The target is a type II toxin-antitoxin system RelE/ParE family toxin from an unclassified Flavobacterium.

Target sequence: MRYKSFIENLAKEDLREAVKWYDLQQIGLGKKFLATVKKTINQLKSYPDIAQIRYYEVHTAVMEVYPYLIHYYVDPAIKTIIIIGILHTSRDTSIWDKRK

Starting minibinder: MRILSPAERYDIYLLVLEAAGYIFVLRKQRGSSDPERIERLLRAARRYNRALERLYGVSGDASEPWREYERAAAELERVKAQ

Structure prediction before any mutation:
């Protein structure tokens, strides 16, 4: 069963910033990055549960080539994957591991 | 006056992502045996998430957004403890 995808506003901001950064490194590289994001999302639409869950039922999908993770959750009630973030793998996420 | 450091701003963004996941879990529990408690949690969690997003988006003095984030975080913890 193939799901729909929805990219939340902050994830769209992540995408725009990464595309801009890659274009600054080399003209046209941002377009290649964007194409890889779309390819990954299309794979997730066919296999929504394939990526590991990291926190509160949010999955993190590894992108090919680029050191980024796509953060998403799966809402079966509306048959949609919800993309909430697109983060560089080097980011320190230790704040999530510190229990309150 | 409070100015967010880049590290603080990024930690706030990570908290936004975590809160989104928590809200999703709570939404799935709406048909549970304690629906009034789930609605109280959802209300507090959504306030917390809005406070985090406002704080993340601030450019300049973050003092007021930081205080609201603290109040929303405290309220969510209070409701969780009930």
């Amino acid at each position: 069963m193939r799901y729909k995808s929805f990219i939340e506003n902050l994830a769209k901001e992540d995408l725009r910033e990464a595309v801009k950064w890659y274009d600054l490194q080399q003209i046209g590289l941002g377009k290649k990055f964007l194409a890889t994001v779309k390819k990954t999302i299309n794979q997730l639409k066919s296999y929504p549960d394939i990526a590991q869950i990291r926190y509160y039922e949010v999955h993190t999908a590894v992108m090919e080539v680029y050191p980024y993770l796509i953060h998403y959750y799966v809402d079966p009630a509306i048959k949609t994957i919800i993309i909430i973030g697109i983060l560089h793998t080097s980011r320190d996420t230790s704040i999530w591991d510190k229990r309150k | 006056m409070r100015i967010l450091s880049p590290a603080e701003r990024y930690d706030i963004y990570l908290l936004v992502l975590e809160a989104a996941g928590y809200i999703f879990v709570l939404r799935k529990q709406r048909g549970s045996s304690d629906p009034e408690r789930i609605e109280r949690l959802l209300r507090a969690a959504r306030r917390y998430n809005r406070a985090l997003e406002r704080l993340y988006g601030v450019s300049g003095d973050a003092s007021e957004p930081w205080r609201e984030y603290e109040r929303a975080a405290a309220e969510l913890e209070r409701v969780k403890a009930q």

Every structure and binding effect described here is predicted by computation, not measured.

Phe24His replaces a ring on the binder's first helix that rests against the target's Glu57, Tyr73 and Asp75. The binder with this replacement is predicted to match the parent sequence, the best design so far, which stays in place. Histidine keeps only the Tyr73 contact, suggesting that a smaller ring suffices.

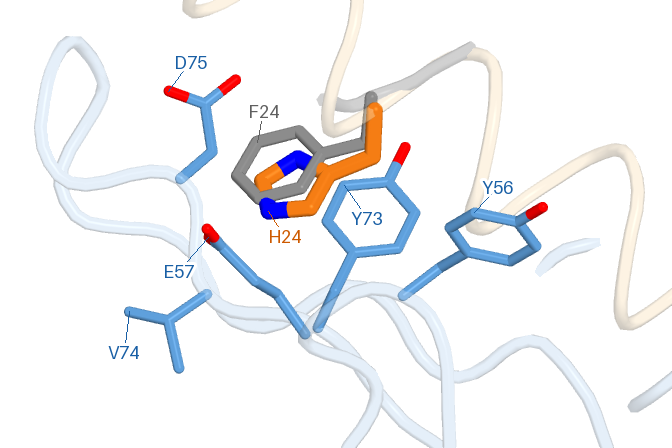
Phe24His is shown near target Glu57, Tyr73 and Asp75, with the old side chain gray, the new one orange and target residues blue. Here and below, any dashes link polar atoms that lie close in one sampled model; some don't hold up in repeat predictions, and the text doesn't count them.

Leu17Tyr alters a first-helix leucine nestled among the target's Tyr55, Ile84, Leu87 and Trp96. Predicted binding suffers greatly. No reliable bound arrangement emerges, perhaps because this hydrophobic pocket cannot accommodate a long ring with a polar tip.

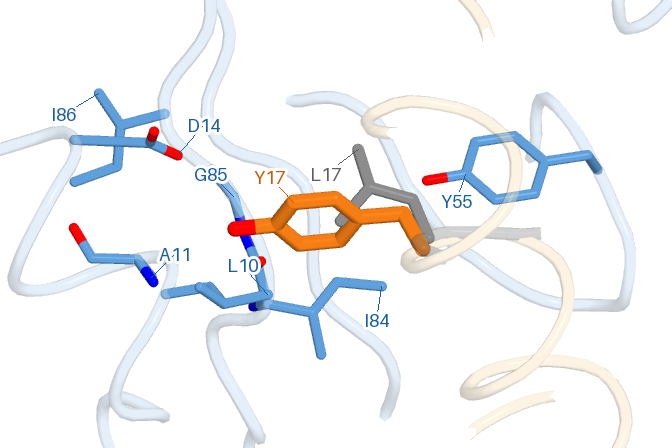
Leu17Tyr, overlaid on the parent's pose, is shown with target Tyr55, Ile84 and Gly85.

Tyr10Phe/Leu14Phe/Lys28Arg changes three first-helix residues. Tyr10 touches target Arg91, Lys28 forms a salt bridge with target Glu57, and Leu14 meets target Thr93, Ile95 and Trp96, with a backbone hydrogen bond to the last. The variant's modelled binding is inferior to the parent's. Phe10 and Arg28 preserve their contacts, but Phe14 shifts toward target Leu87 and Arg91 and loses Trp96. Bulk at position 14 may be responsible, though it is not tested alone.

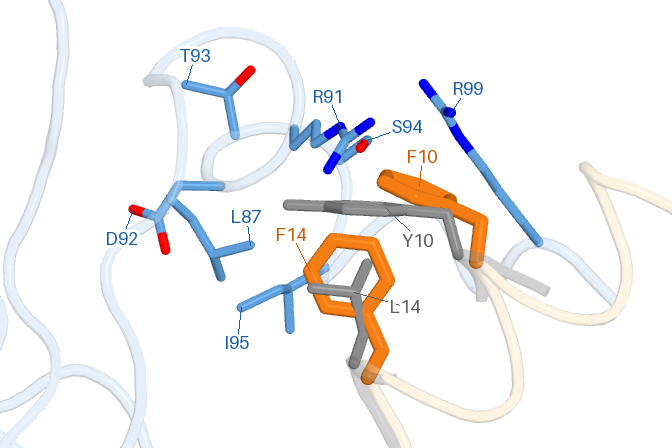
Tyr10Phe and Leu14Phe are shown with target Leu87, Arg91 and Ile95.

In Leu15Met/Val16Asn/Val25Ser, the original leucine contacts target Ile95, Val16 grazes target Leu10, and Val25 lies against target Tyr56 and Glu57. The combination is expected to weaken the complex substantially. Met15 touches target Arg99 instead, Asn16 remains marginal, and Ser25 hardly reaches its neighbors. Binder Leu17 also loses target Tyr55. Reduced hydrophobic packing is a plausible shared cause.

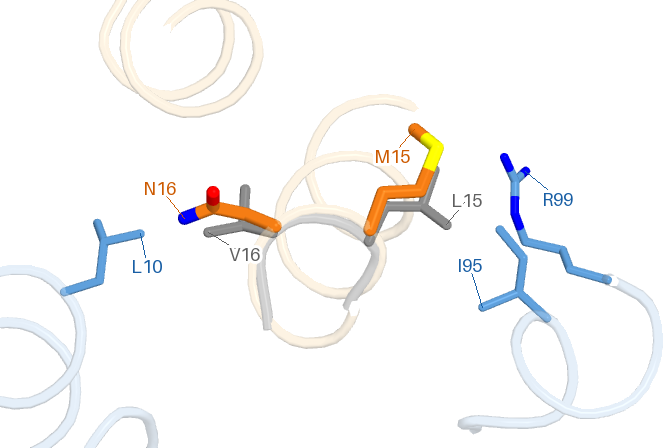
Leu15Met and Val16Asn are shown with target Leu10, Ile95 and Arg99.

Tyr13Phe/Leu17Ile/Glu18Ala involves the pocket leucine and two nearby residues. Tyr13 contacts target Leu10 and Leu87 and hydrogen-bonds to Asp14, while Glu18 leans on target Tyr56 and Trp96. Together the replacements sharply weaken predicted binding. The binder finds no dependable placement, so the lost hydroxyl, altered branching and shortened side chain cannot be judged separately.

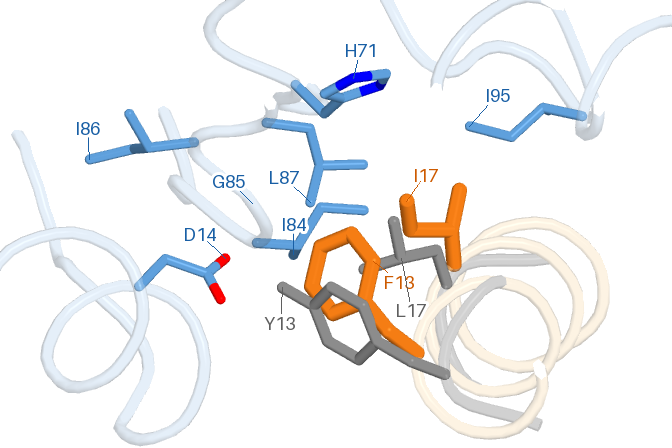
Tyr13Phe and Leu17Ile are shown with target Asp14, Ile84 and Leu87.

Glu18Phe puts a ring where the glutamate meets target Tyr56 and Trp96. This binder is predicted to underperform the parent sequence. Phe18 keeps both partners and adds target Tyr55, so the contacts do not explain the decline. Extra packing need not mean a better design.

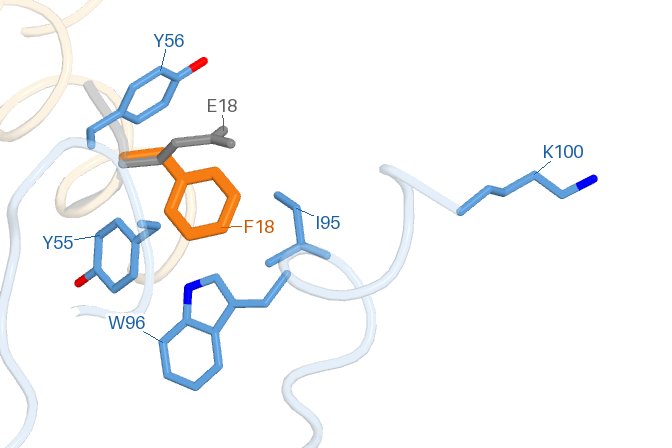
Glu18Phe is shown with target Tyr55, Tyr56 and Trp96.

With Arg27Leu, which replaces a first-helix arginine paired with target Asp75, computed binding suffers. Leucine makes no lasting contact with the target. The lost salt bridge probably outweighs a new hydrogen bond between binder Tyr48 and target Arg99.

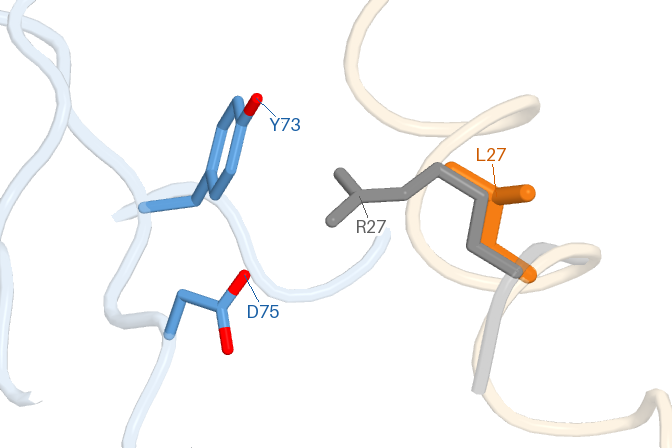
Arg27Leu is shown with target Tyr73 and Asp75.

Leu17Ile now appears alone, at the position enclosed by target Tyr55, Ile84, Leu87 and Trp96. Set against the parent, its predicted binding is far inferior, and its placement is uncertain. Isoleucine matches leucine in size but branches nearer the backbone. Taken with the tyrosine variant, this suggests that the pocket selects for shape as well as hydrophobicity.

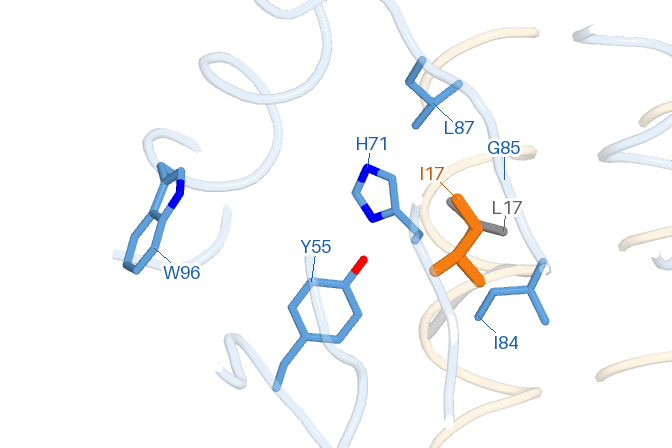
Leu17Ile is shown with target Tyr55, Ile84, Leu87 and Trp96.

Tyr10Trp/Leu14Ser/Gly21Val changes the binder's contacts with target Arg91 and the Thr93, Ile95 and Trp96 patch, along with a first-helix glycine that skims target Tyr56 and Val58. The set is expected to weaken the complex severely. No trustworthy bound structure results. Crowding at position 21 is one possibility, but any of the replacements could contribute.

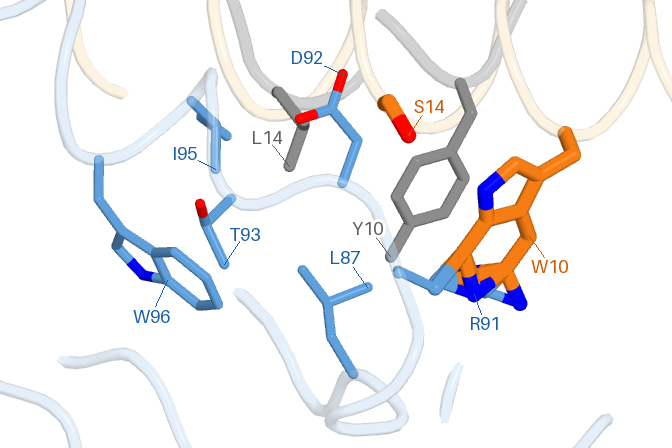
Tyr10Trp and Leu14Ser are shown with target Arg91, Ile95 and Trp96.

Ala20Lys lengthens a first-helix residue that only brushes target Ile84. It strengthens predicted binding, and the variant becomes the parent sequence. Lys20 lies along Ile84 and forms a salt bridge with target Glu8. Lysine likely suits the spot because its hydrocarbon stem covers a nonpolar surface while its charged tip reaches an acid.

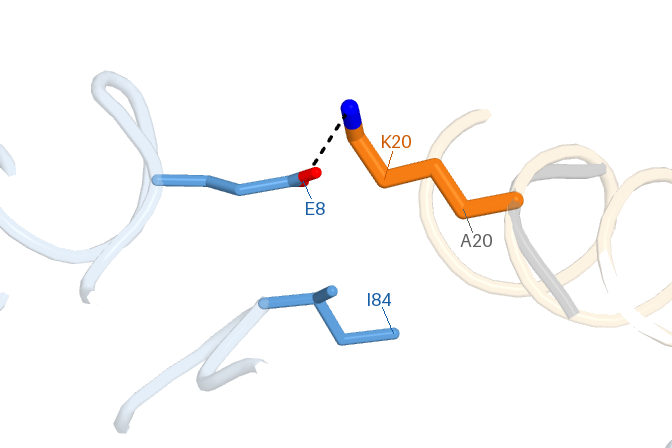
Ala20Lys is shown with target Glu8 and Ile84.

Phe24His returns on this new background, where phenylalanine still touches target Glu57, Tyr73 and Asp75. The binder is predicted to match the parent, so Phe24 stays. Histidine again contacts only Tyr73, apparently the partner that matters most for a ring here.

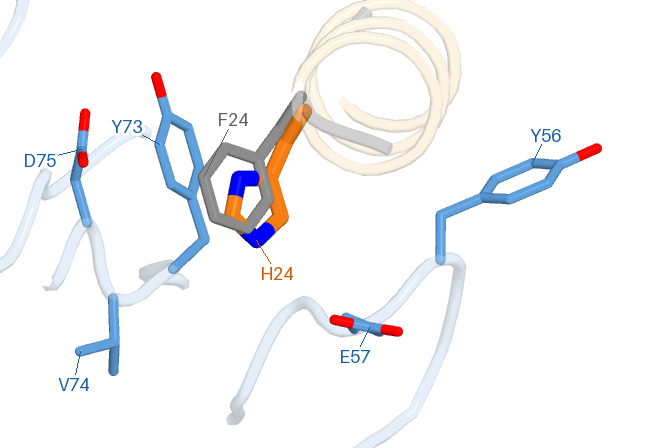
Phe24His is shown with target Glu57, Tyr73 and Asp75.

With Phe24Ile, a branched aliphatic side chain faces those same target residues, and modelled binding suffers. Ile24 retains Glu57 and Tyr73, while binder Lys20 packs less closely against target Glu8. Since histidine is tolerated with fewer contacts, a flat ring probably matters more than hydrophobicity.

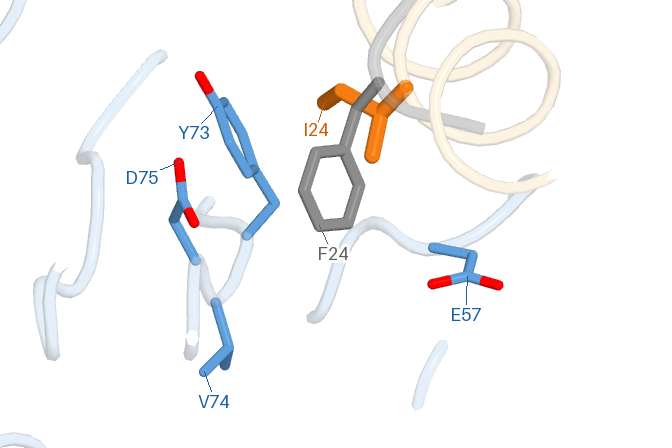
Phe24Ile is shown with target Glu57, Tyr73 and Asp75.

Gly21Ala adds a methyl group where the binder passes lightly over target Tyr56 and Val58. Its computed binding is far inferior to the parent's. Ala21 presses against target Tyr55 and Tyr56. The helix may need glycine to sit close enough, which would also fit the earlier variant containing Val21.

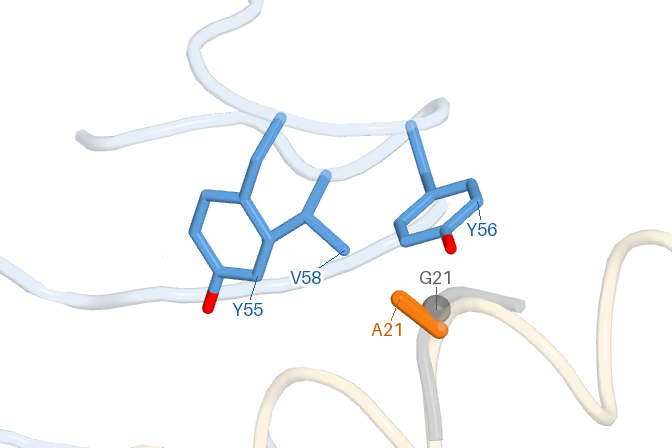
Gly21Ala is shown with target Tyr55, Tyr56 and Val58.

Leu14Ala trims the side chain that meets target Thr93, Ile95 and Trp96. It is expected to strengthen the complex and is carried forward alongside Lys20. Alanine gives up Thr93 but retains the other contacts and the backbone hydrogen bond to Trp96. The contacts offer no clear reason for the gain, though a large side chain appears unnecessary here.

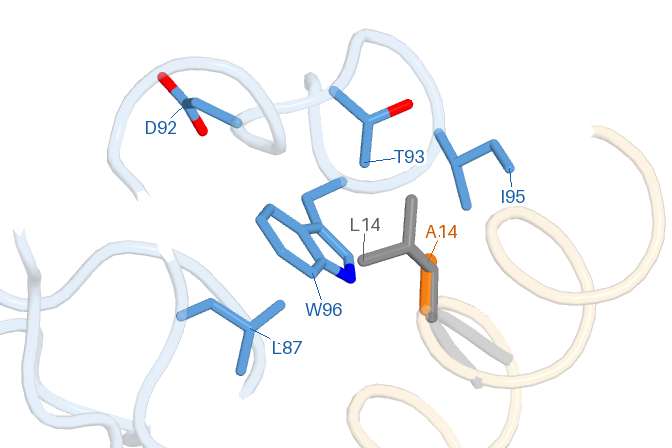
Leu14Ala is shown with target Thr93, Ile95 and Trp96.

Val16Ile enlarges a residue just within reach of target Leu10. It leaves predicted binding essentially unchanged and is not adopted. Ile16 now packs against Leu10, but Glu53 on the binder's second helix loses that contact, so the effects may cancel.

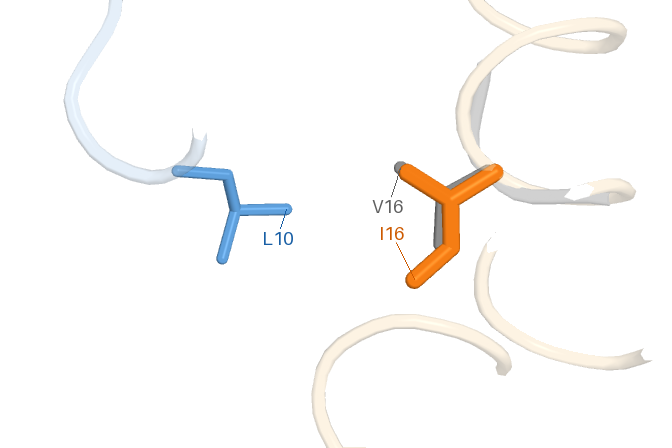
Val16Ile is shown with target Leu10.

Tyr13Arg/Ala14Leu/Arg43Val restores the leucine beside target Ile95 and Trp96 and changes a second-helix arginine with no persistent target contact. It also replaces Tyr13, which touches target Leu10, Leu87 and Arg91 and hydrogen-bonds to Asp14. This binder is predicted to outbind the parent sequence and takes its place.

Arg13 keeps Leu10 and Leu87, forms a salt bridge with Asp14 and hydrogen-bonds to the backbone of target Ile84. Leu14 touches only Trp96, and Val43 stays clear of the target. Binder Arg9 now pairs with target Glu17, and binder Tyr10 hydrogen-bonds to the backbone of target His88 and Ser90. This polar network plausibly explains the gain, although no replacement can be credited individually.

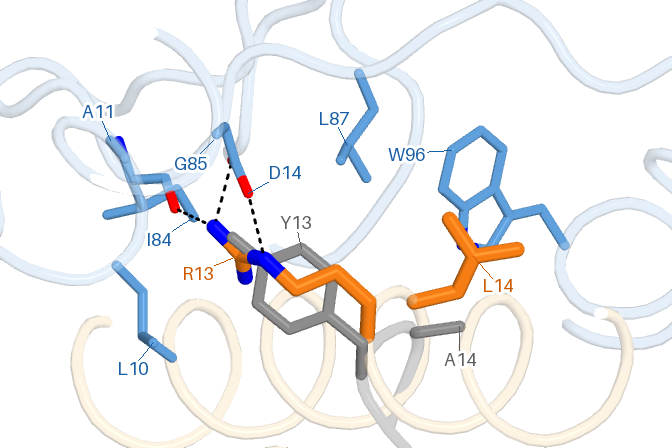
Tyr13Arg and Ala14Leu are shown with target Leu10, Asp14, Ile84 and Trp96.

Phe24Tyr/Lys28Asn/Tyr56Met alters the ring beside target Glu57, Tyr73 and Asp75, the lysine paired with target Glu57, and the binder's own second-helix Tyr56, which touches target Leu10. Predicted binding suffers badly. Tyr24 gains a hydrogen bond to the backbone of target Val74, but Asn28 and Met56 both disengage. Binder Arg9 also loses its salt bridge, and binder Tyr10 its bond to target Ser90. These combined losses probably outweigh the new bond.

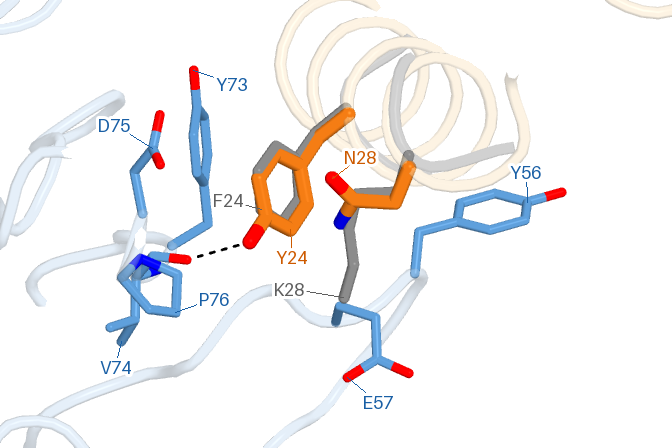
Phe24Tyr and Lys28Asn are shown with target Glu57, Tyr73 and Val74.

The best design overall carries Tyr13Arg/Ala20Lys/Arg43Val, with position 14 back at leucine. It is predicted to bind far better than the starting design, through a confidently modelled interface.

Final minibinder: MRILSPAERYDIRLLVLEAKGYIFVLRKQRGSSDPERIERLLVAARRYNRALERLYGVSGDASEPWREYERAAAELERVKAQ

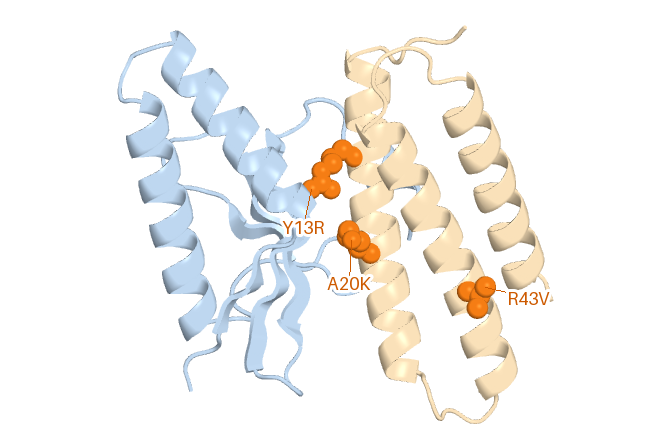
The final complex is shown with the target pale blue, the binder pale orange and side chains that differ from the start as orange spheres.

The predictions favor a binder whose first helix fits closely against this target. They favor leucine at binder position 17, against target Tyr55 and Ile84, and glycine at 21. Position 24 prefers a ring beside target Tyr73, either phenylalanine or histidine. Position 14 accepts alanine or leucine near target Trp96. Binder Leu15, Val25 and Tyr56 supply further packing, though they are changed only in combinations.

Around this core, the predictions favor long, positive side chains facing the target's acids: Lys20 for Glu8 and, with less direct evidence, Arg13 for Asp14, Arg9 for Glu17 and Lys28 for Glu57. Binder Glu18, which ends up paired with target Arg99, is worth keeping, as is Arg27, although its bridge to target Asp75 is absent from the final model. The replacements to avoid are isoleucine or tyrosine at 17, added bulk at 21, isoleucine at 24, and hydrophobic residues in place of the charges at 18 and 27.